Q: What surface does this nanobody cover on its target, a ClpX-type ZB domain-containing protein?

Target sequence, possibly a single domain: MASKRYSGICSGCGKKSDKLTPYLGMLLCEECLKEVEELGIKLAKAIGKVFGVEEERAVEIYRESVKEVTKLYEKYIVDEKKDVG

Starting nanobody: QVQLQESGGGLVQAGGSLRLSCTVSGRVFNTDIMGWFRQAAGKGREFVAAMEWSGRGTYHTDSVKGRFTISKDSAKNTMYLQMNSLKPEDTAVYYCAHVSFALIFAGPSKAINWGQGTQVTVSS

In silico complex, binder last:
Amino acid sequence: MASKRYSGICSGCGKKSDKLTPYLGMLLCEECLKEVEELGIKLAKAIGKVFGVEEERAVEIYRESVKEVTKLYEKYIVDEKKDVG
Amino acid sequence: QVQLQESGGGLVQAGGSLRLSCTVSGRVFNTDIMGWFRQAAGKGREFVAAMEWSGRGTYHTDSVKGRFTISKDSAKNTMYLQMNSLKPEDTAVYYCAHVSFALIFAGPSKAINWGQGTQVTVSS
Repeated sequence: MASKRYSGICSGCGKKSDKLTPYLGMLLCEECLKEVEELGIKLAKAIGKVFGVEEERAVEIYRESVKEVTKLYEKYIVDEKKDVG
Repeated sequence: QVQLQESGGGLVQAGGSLRLSCTVSGRVFNTDIMGWFRQAAGKGREFVAAMEWSGRGTYHTDSVKGRFTISKDSAKNTMYLQMNSLKPEDTAVYYCAHVSFALIFAGPSKAINWGQGTQVTVSS
């Protein structure tokens, strides 16, 4: 599914943008998205190791979790706007 | 954030069996990981077993493979550790643990949650 672009303030750097990508509960510009995803992968590997999960599998689980949760945040935002009336 | 409650610990003779339970209060996503850790007196907490809540992966430390089995009952939001062929060196406080990768940026105290522990004592 192609990524949807949003307008607003980047949750990472605070700059205005009309090309923000949702990532978990954040809206991130392209530069911040790359940095946040890299940090998230490093943290997922470390946490996975504590639970006996190999690095590659921990990254896969992390990416699945990000997709699932990001969709929930997007759906919540859309549902709130439906009550314009 | 979830709360975890362990039960099923106790005193058992070597060669015996116990089943530990961990009931989760709150929502567990299929992409979450649940696990068991143990801490013997005077030692650090060590990994015992874990499972992906989806059921797609299970993991065991080498010293318990073939003796311990991790499982779940999704309807009851409960994880189990079946411990067979118990040895005195399995004596420890056993902790249930939960990871949400969705909370990874909220800090370790939010991403990883621990139960309060249940004592397992294996007599020789």

A: A mostly helical, hydrophobic patch running from the target's Leu24 past Ile47 and Phe51 to Tyr62, with charged Arg57 and Glu64 alongside. Numbering is sequential along each chain, not an antibody scheme. All structures, and all verdicts on binding, are computed rather than measured.

Q: Take that nanobody as the baseline. Do proline in place of Glu52, glycine in place of Val99 and valine in place of Ile112 make it stickier?

A: No, it is predicted to be less sticky, with no reliable pose. Glu52 forms a salt bridge with target Arg57, which proline cannot do. The other swaps shrink side chains covering target Ile47 and Phe51.

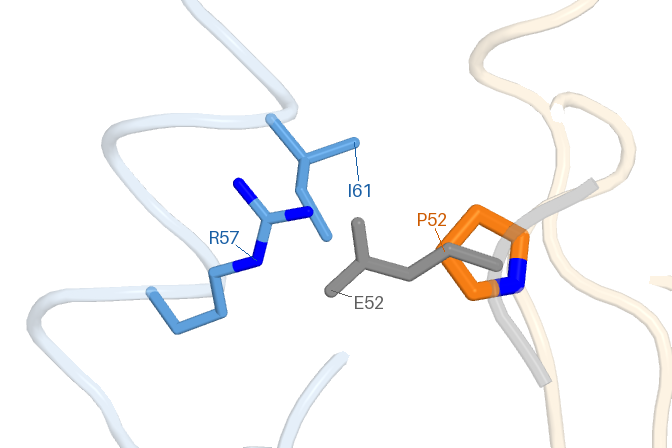
Proline in place of Glu52 near target Arg57 and Ile61, with the old side chain gray, the new orange and target residues blue. Dashes in these pictures mark polar contacts in a single prediction; some don't hold up in repeat predictions, and the text doesn't count them.

Q: Would ordering lysine in place of Tyr59, histidine in place of Phe101 and methionine in place of Ala111 give me a better binder?

A: No, a much worse one is predicted, and its placement is uncertain. Phe101 sits among target Ala44, Ile47, Ile61 and Tyr62, greasy surroundings that may suit polar histidine poorly. The other swaps could also contribute.

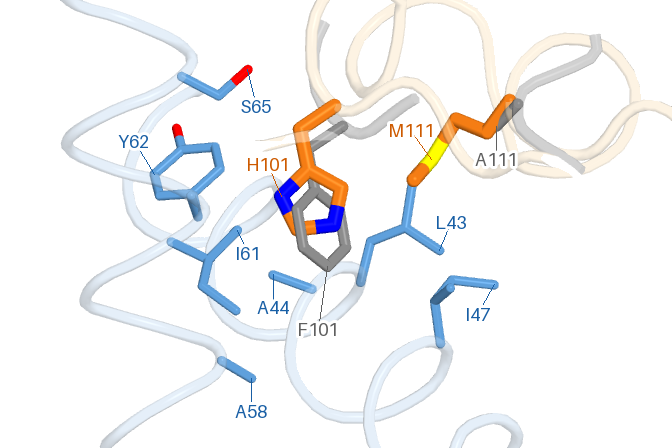
Histidine in place of Phe101 and methionine in place of Ala111, with target Ile47, Ile61 and Tyr62.

Q: What would histidine in place of Tyr59, isoleucine in place of Phe101 and valine in place of Phe105 do to binding?

A: Probably weaken it. His59 adds a hydrogen bond to target Gly52's backbone, and Ile101 keeps its predecessor's partners. But Phe105 spans target Leu24, Met26, Val36, Leu39, Gly40 and Leu43, a patch that little valine only grazes.

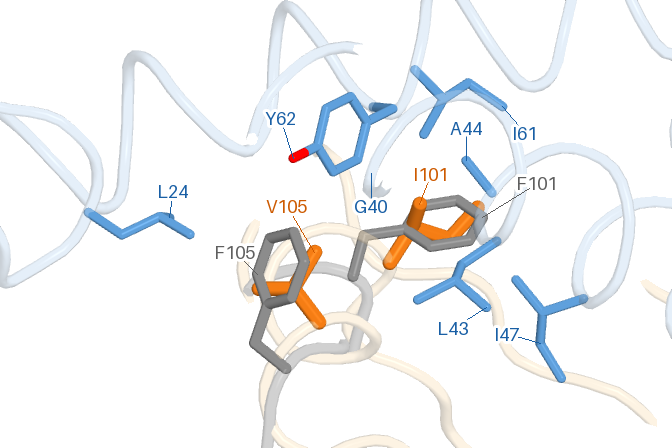
Isoleucine in place of Phe101 and valine in place of Phe105, with target Leu24, Leu43 and Ile47.

Q: Can a variant with aspartate in place of Glu52 out-bind the baseline?

A: No, it is predicted to fall short. The salt bridge to target Arg57 survives, but the shorter side chain loses target Ile61. Reach apparently matters as well as charge.

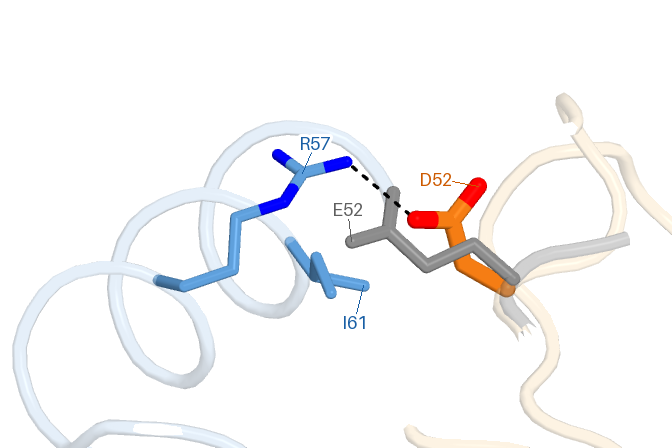
Aspartate in place of Glu52, with target Arg57 and Ile61.

Q: Do methionine in place of Ile33, glutamate in place of Ala102 and serine in place of Phe105 make it stickier?

A: No, far less sticky in the prediction, with no dependable pose. Serine removes a large hydrophobic surface, and glutamate puts charge where alanine meets target Val69. Either could hurt, as could changing Ile33 beside target Phe51.

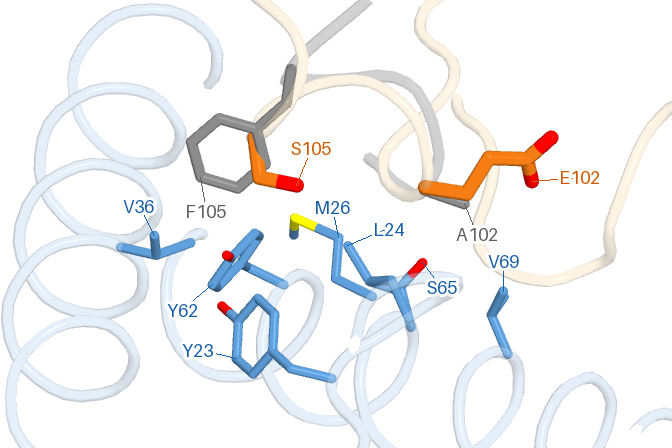
Serine in place of Phe105 and glutamate in place of Ala102, with target Leu24, Met26 and Val69.

Q: Would asparagine in place of Val99 give me a better binder?

A: Yes, a better one is predicted, and it becomes the baseline. This CDR3 position touches target Ile47 and Phe51 before and after, so the contacts don't explain why a polar amide helps.

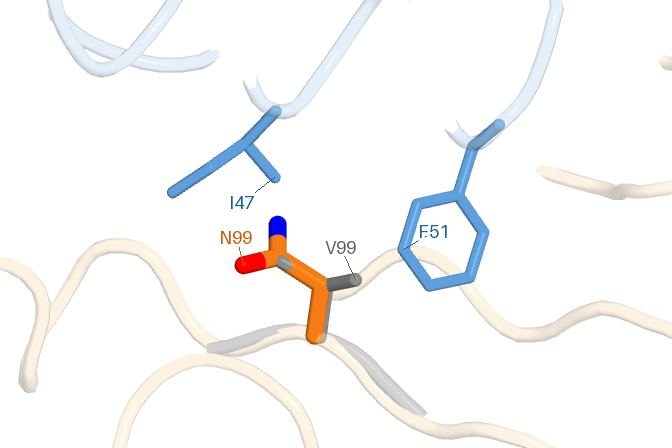
Asparagine in place of Val99, with target Ile47 and Phe51.

Q: What do you expect from leucine in place of Ile33, asparagine in place of Gly35 and tyrosine in place of Asn99?

A: Probably weaker binding. All three touch target Phe51, but the binder's Ala97 loses that ring and its Ile112 loses target Ile47. The added bulk may displace neighbors.

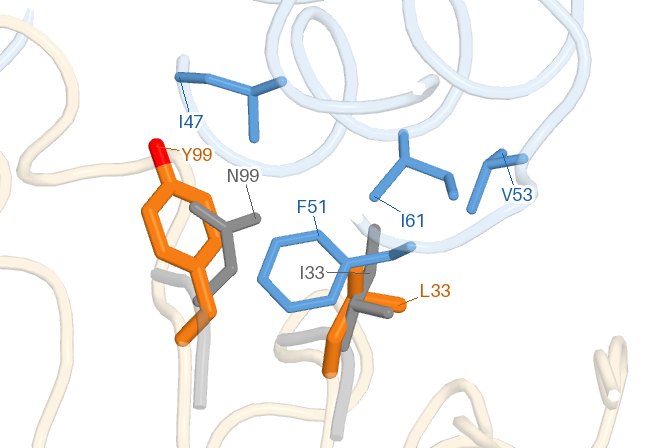
Tyrosine in place of Asn99 and leucine in place of Ile33, with target Ile47 and Phe51.

Q: Can histidine in place of Tyr59 with leucine in place of Phe105 out-bind the baseline?

A: No, the prediction falls far short. His59 again bonds to target Gly52, but Leu105 keeps only target Leu39 and Gly40, and the binder's Ile104 leaves target Ile47. Neither swap can be blamed alone.

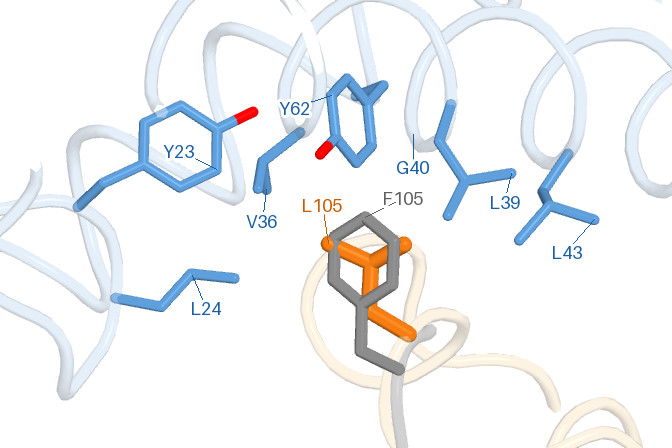
Leucine in place of Phe105, with target Leu39, Gly40 and Leu43.

Q: Is it stickier with leucine in place of Ile33, leucine in place of Phe101 and threonine in place of Ile112?

A: No, less sticky, as modelled. Leu33 adds target Val53 and Leu101 keeps its partners, but Thr112 loses target Ile47 and only brushes Phe51. The binder's Ile104 also loses target Ala44 and Tyr62, suggesting a looser CDR3.

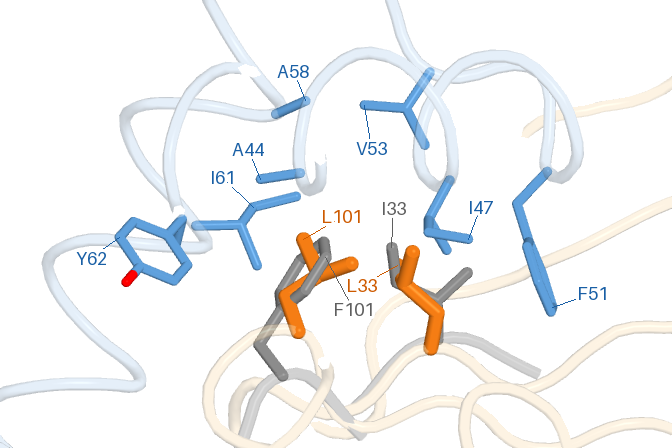
Leucine in place of both Phe101 and Ile33, with target Ile47, Phe51 and Val53.

Q: Would ordering tyrosine in place of Thr31 give me a better binder?

A: No, a worse one is expected. The ring keeps target Glu64 and Ser65 and adds Glu68, but the binder's Arg56 loses its salt bridge to Glu64, and CDR3 packing thins. Those losses seem to outweigh the gain.

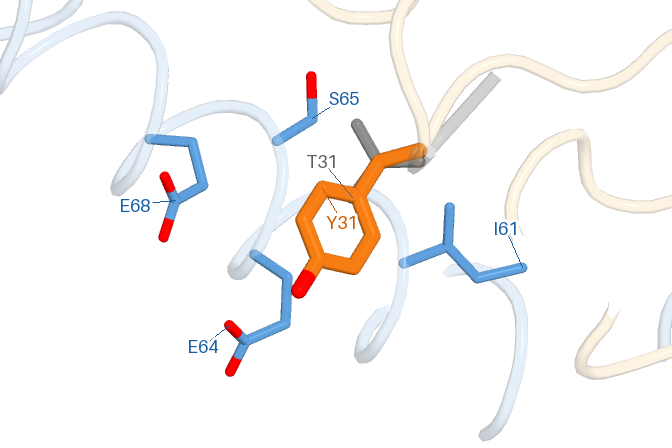
Tyrosine in place of Thr31, with target Glu64, Ser65 and Glu68.

Q: How would leucine in place of Ile33 and glutamate in place of Lys110 affect binding?

A: They would probably strengthen it, and both join the baseline. Leu33 keeps target Phe51 and reaches Val53, although the binder's Ile112 loses target Ile47. Position 110 has no stable contact either way, but its charge reversal may still contribute.

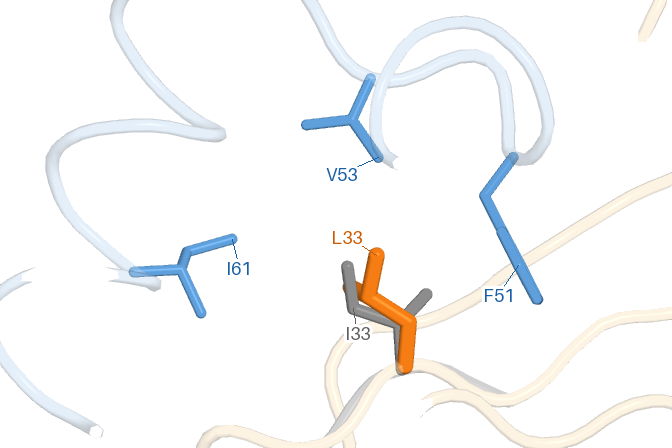
Leucine in place of Ile33, with target Phe51 and Val53.

Q: Can leucine in place of Ala97, tyrosine in place of Phe105 and leucine in place of Ile112 out-bind that?

A: No, this variant is predicted to fall short. Tyr105 hydrogen-bonds to the backbone of target Val36 and Gly40 but loses Leu43. Both leucines touch target Phe51, while the binder's Phe37 loses it, perhaps through crowding.

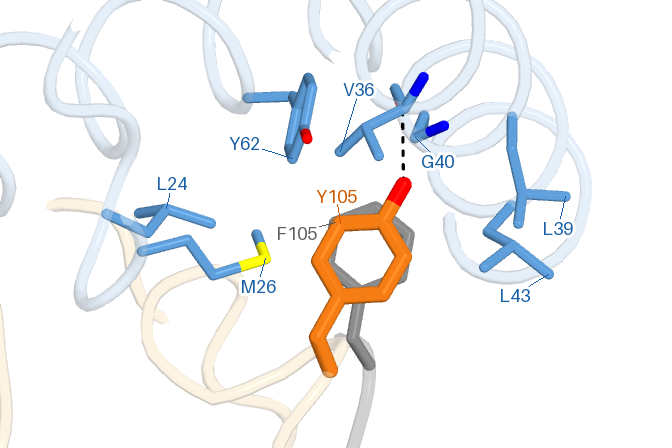
Tyrosine in place of Phe105, with target Val36, Gly40 and Leu43.

Q: Do serine in place of Asn30, histidine in place of Leu103 and leucine in place of Phe105 make it stickier?

A: No, about equally sticky in the prediction, so the baseline stays. Ser30 and His103 hardly engage the target. Leu105 retains only target Leu39, while the binder's Ile112 regains target Ile47 and its Phe29 gains target Val69, possibly compensating.

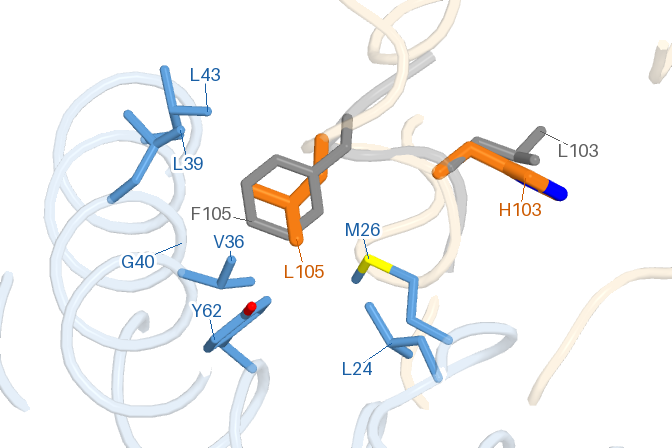
Leucine in place of Phe105 and histidine in place of Leu103, with target Val36, Leu39 and Leu43.

Q: Would leucine in place of Phe29, leucine in place of Phe105 and serine in place of Ala111 give me a better binder?

A: Yes, a better one is predicted, and all three enter the baseline. Leu29 gives up target Leu72 and skims Val69, Leu105 holds just target Val36 and Leu39, and Ser111 grazes target Ile47 as alanine did. The binder's Ile112 regains Ile47, but it does so in the previous variant too, so the gain lacks a clear explanation.

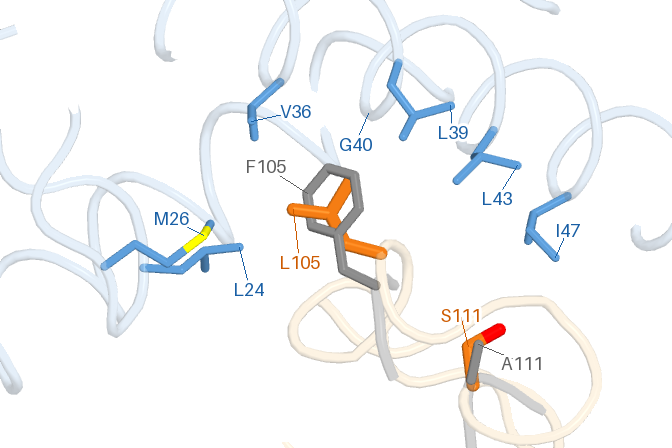
Leucine in place of Phe105 and serine in place of Ala111, with target Val36, Leu39 and Ile47.

Q: What would valine in place of Leu33 do to binding?

A: Probably weaken it. Valine keeps target Phe51 but misses Val53, which suggests that leucine's reach is useful. The binder's Leu105 also trades target Val36 for Gly40.

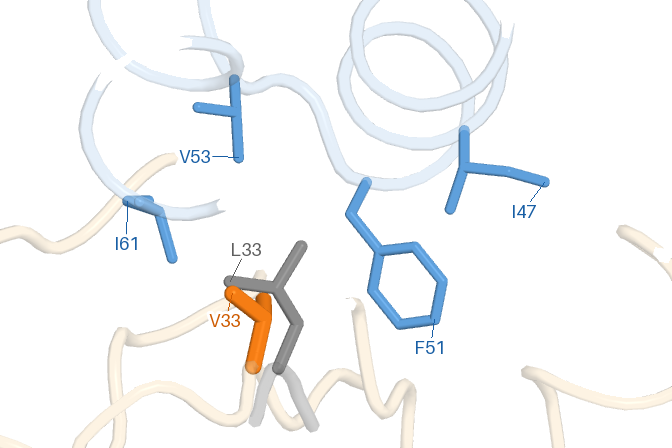
Valine in place of Leu33, with target Phe51 and Val53.

Q: Can leucine in place of Asn99 with phenylalanine in place of Ile112 out-bind the baseline?

A: No, it is expected to fall short. Leu99 keeps target Ile47 and Phe51, but Phe112 and the binder's Phe101 both lose Ile47. Larger hydrophobic groups may simply fit less well here.

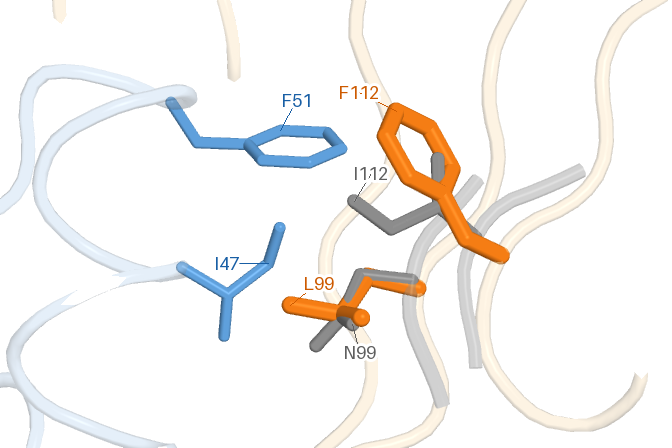
Leucine in place of Asn99 and phenylalanine in place of Ile112, with target Ile47 and Phe51.

Q: Which design is best overall?

A: The one carrying Leu29, Leu33, Asn99, Leu105, Glu110 and Ser111. It is predicted to bind far better than the start, with a confidently modelled interface.

Final nanobody: QVQLQESGGGLVQAGGSLRLSCTVSGRVLNTDLMGWFRQAAGKGREFVAAMEWSGRGTYHTDSVKGRFTISKDSAKNTMYLQMNSLKPEDTAVYYCAHNSFALILAGPSESINWGQGTQVTVSS

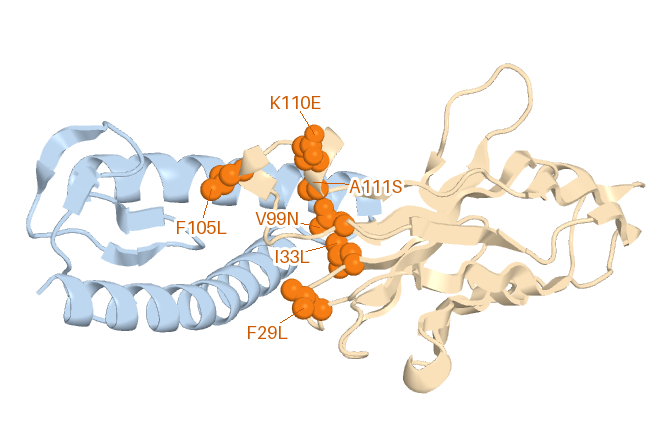
The whole final complex, target pale blue and binder pale orange, with side chains that differ from the start as orange spheres.

Q: What does this target want from a binder?

A: The predictions favor close, mostly hydrophobic cover of target Ile47 and Phe51. The binder's Leu33, Ala97, Asn99, Ile112 and framework Phe37 and Phe47 surround Phe51, while its Phe101 and Ile104 bridge target Ile47 and Tyr62.

Single swaps favor the binder's Leu33 over valine, Asn99 over valine, Thr31 over tyrosine, and Glu52 over aspartate, glutamate reaching both target Arg57 and Ile61. Binder position 105 accommodates phenylalanine or, depending on the other swaps, leucine.

The predictions discourage extra bulk around target Phe51, small residues at binder position 105, and replacing the binder's Tyr59, Phe101 or Ile112, though that evidence comes from combined swaps. A new hydrogen bond is no guarantee of better predicted binding.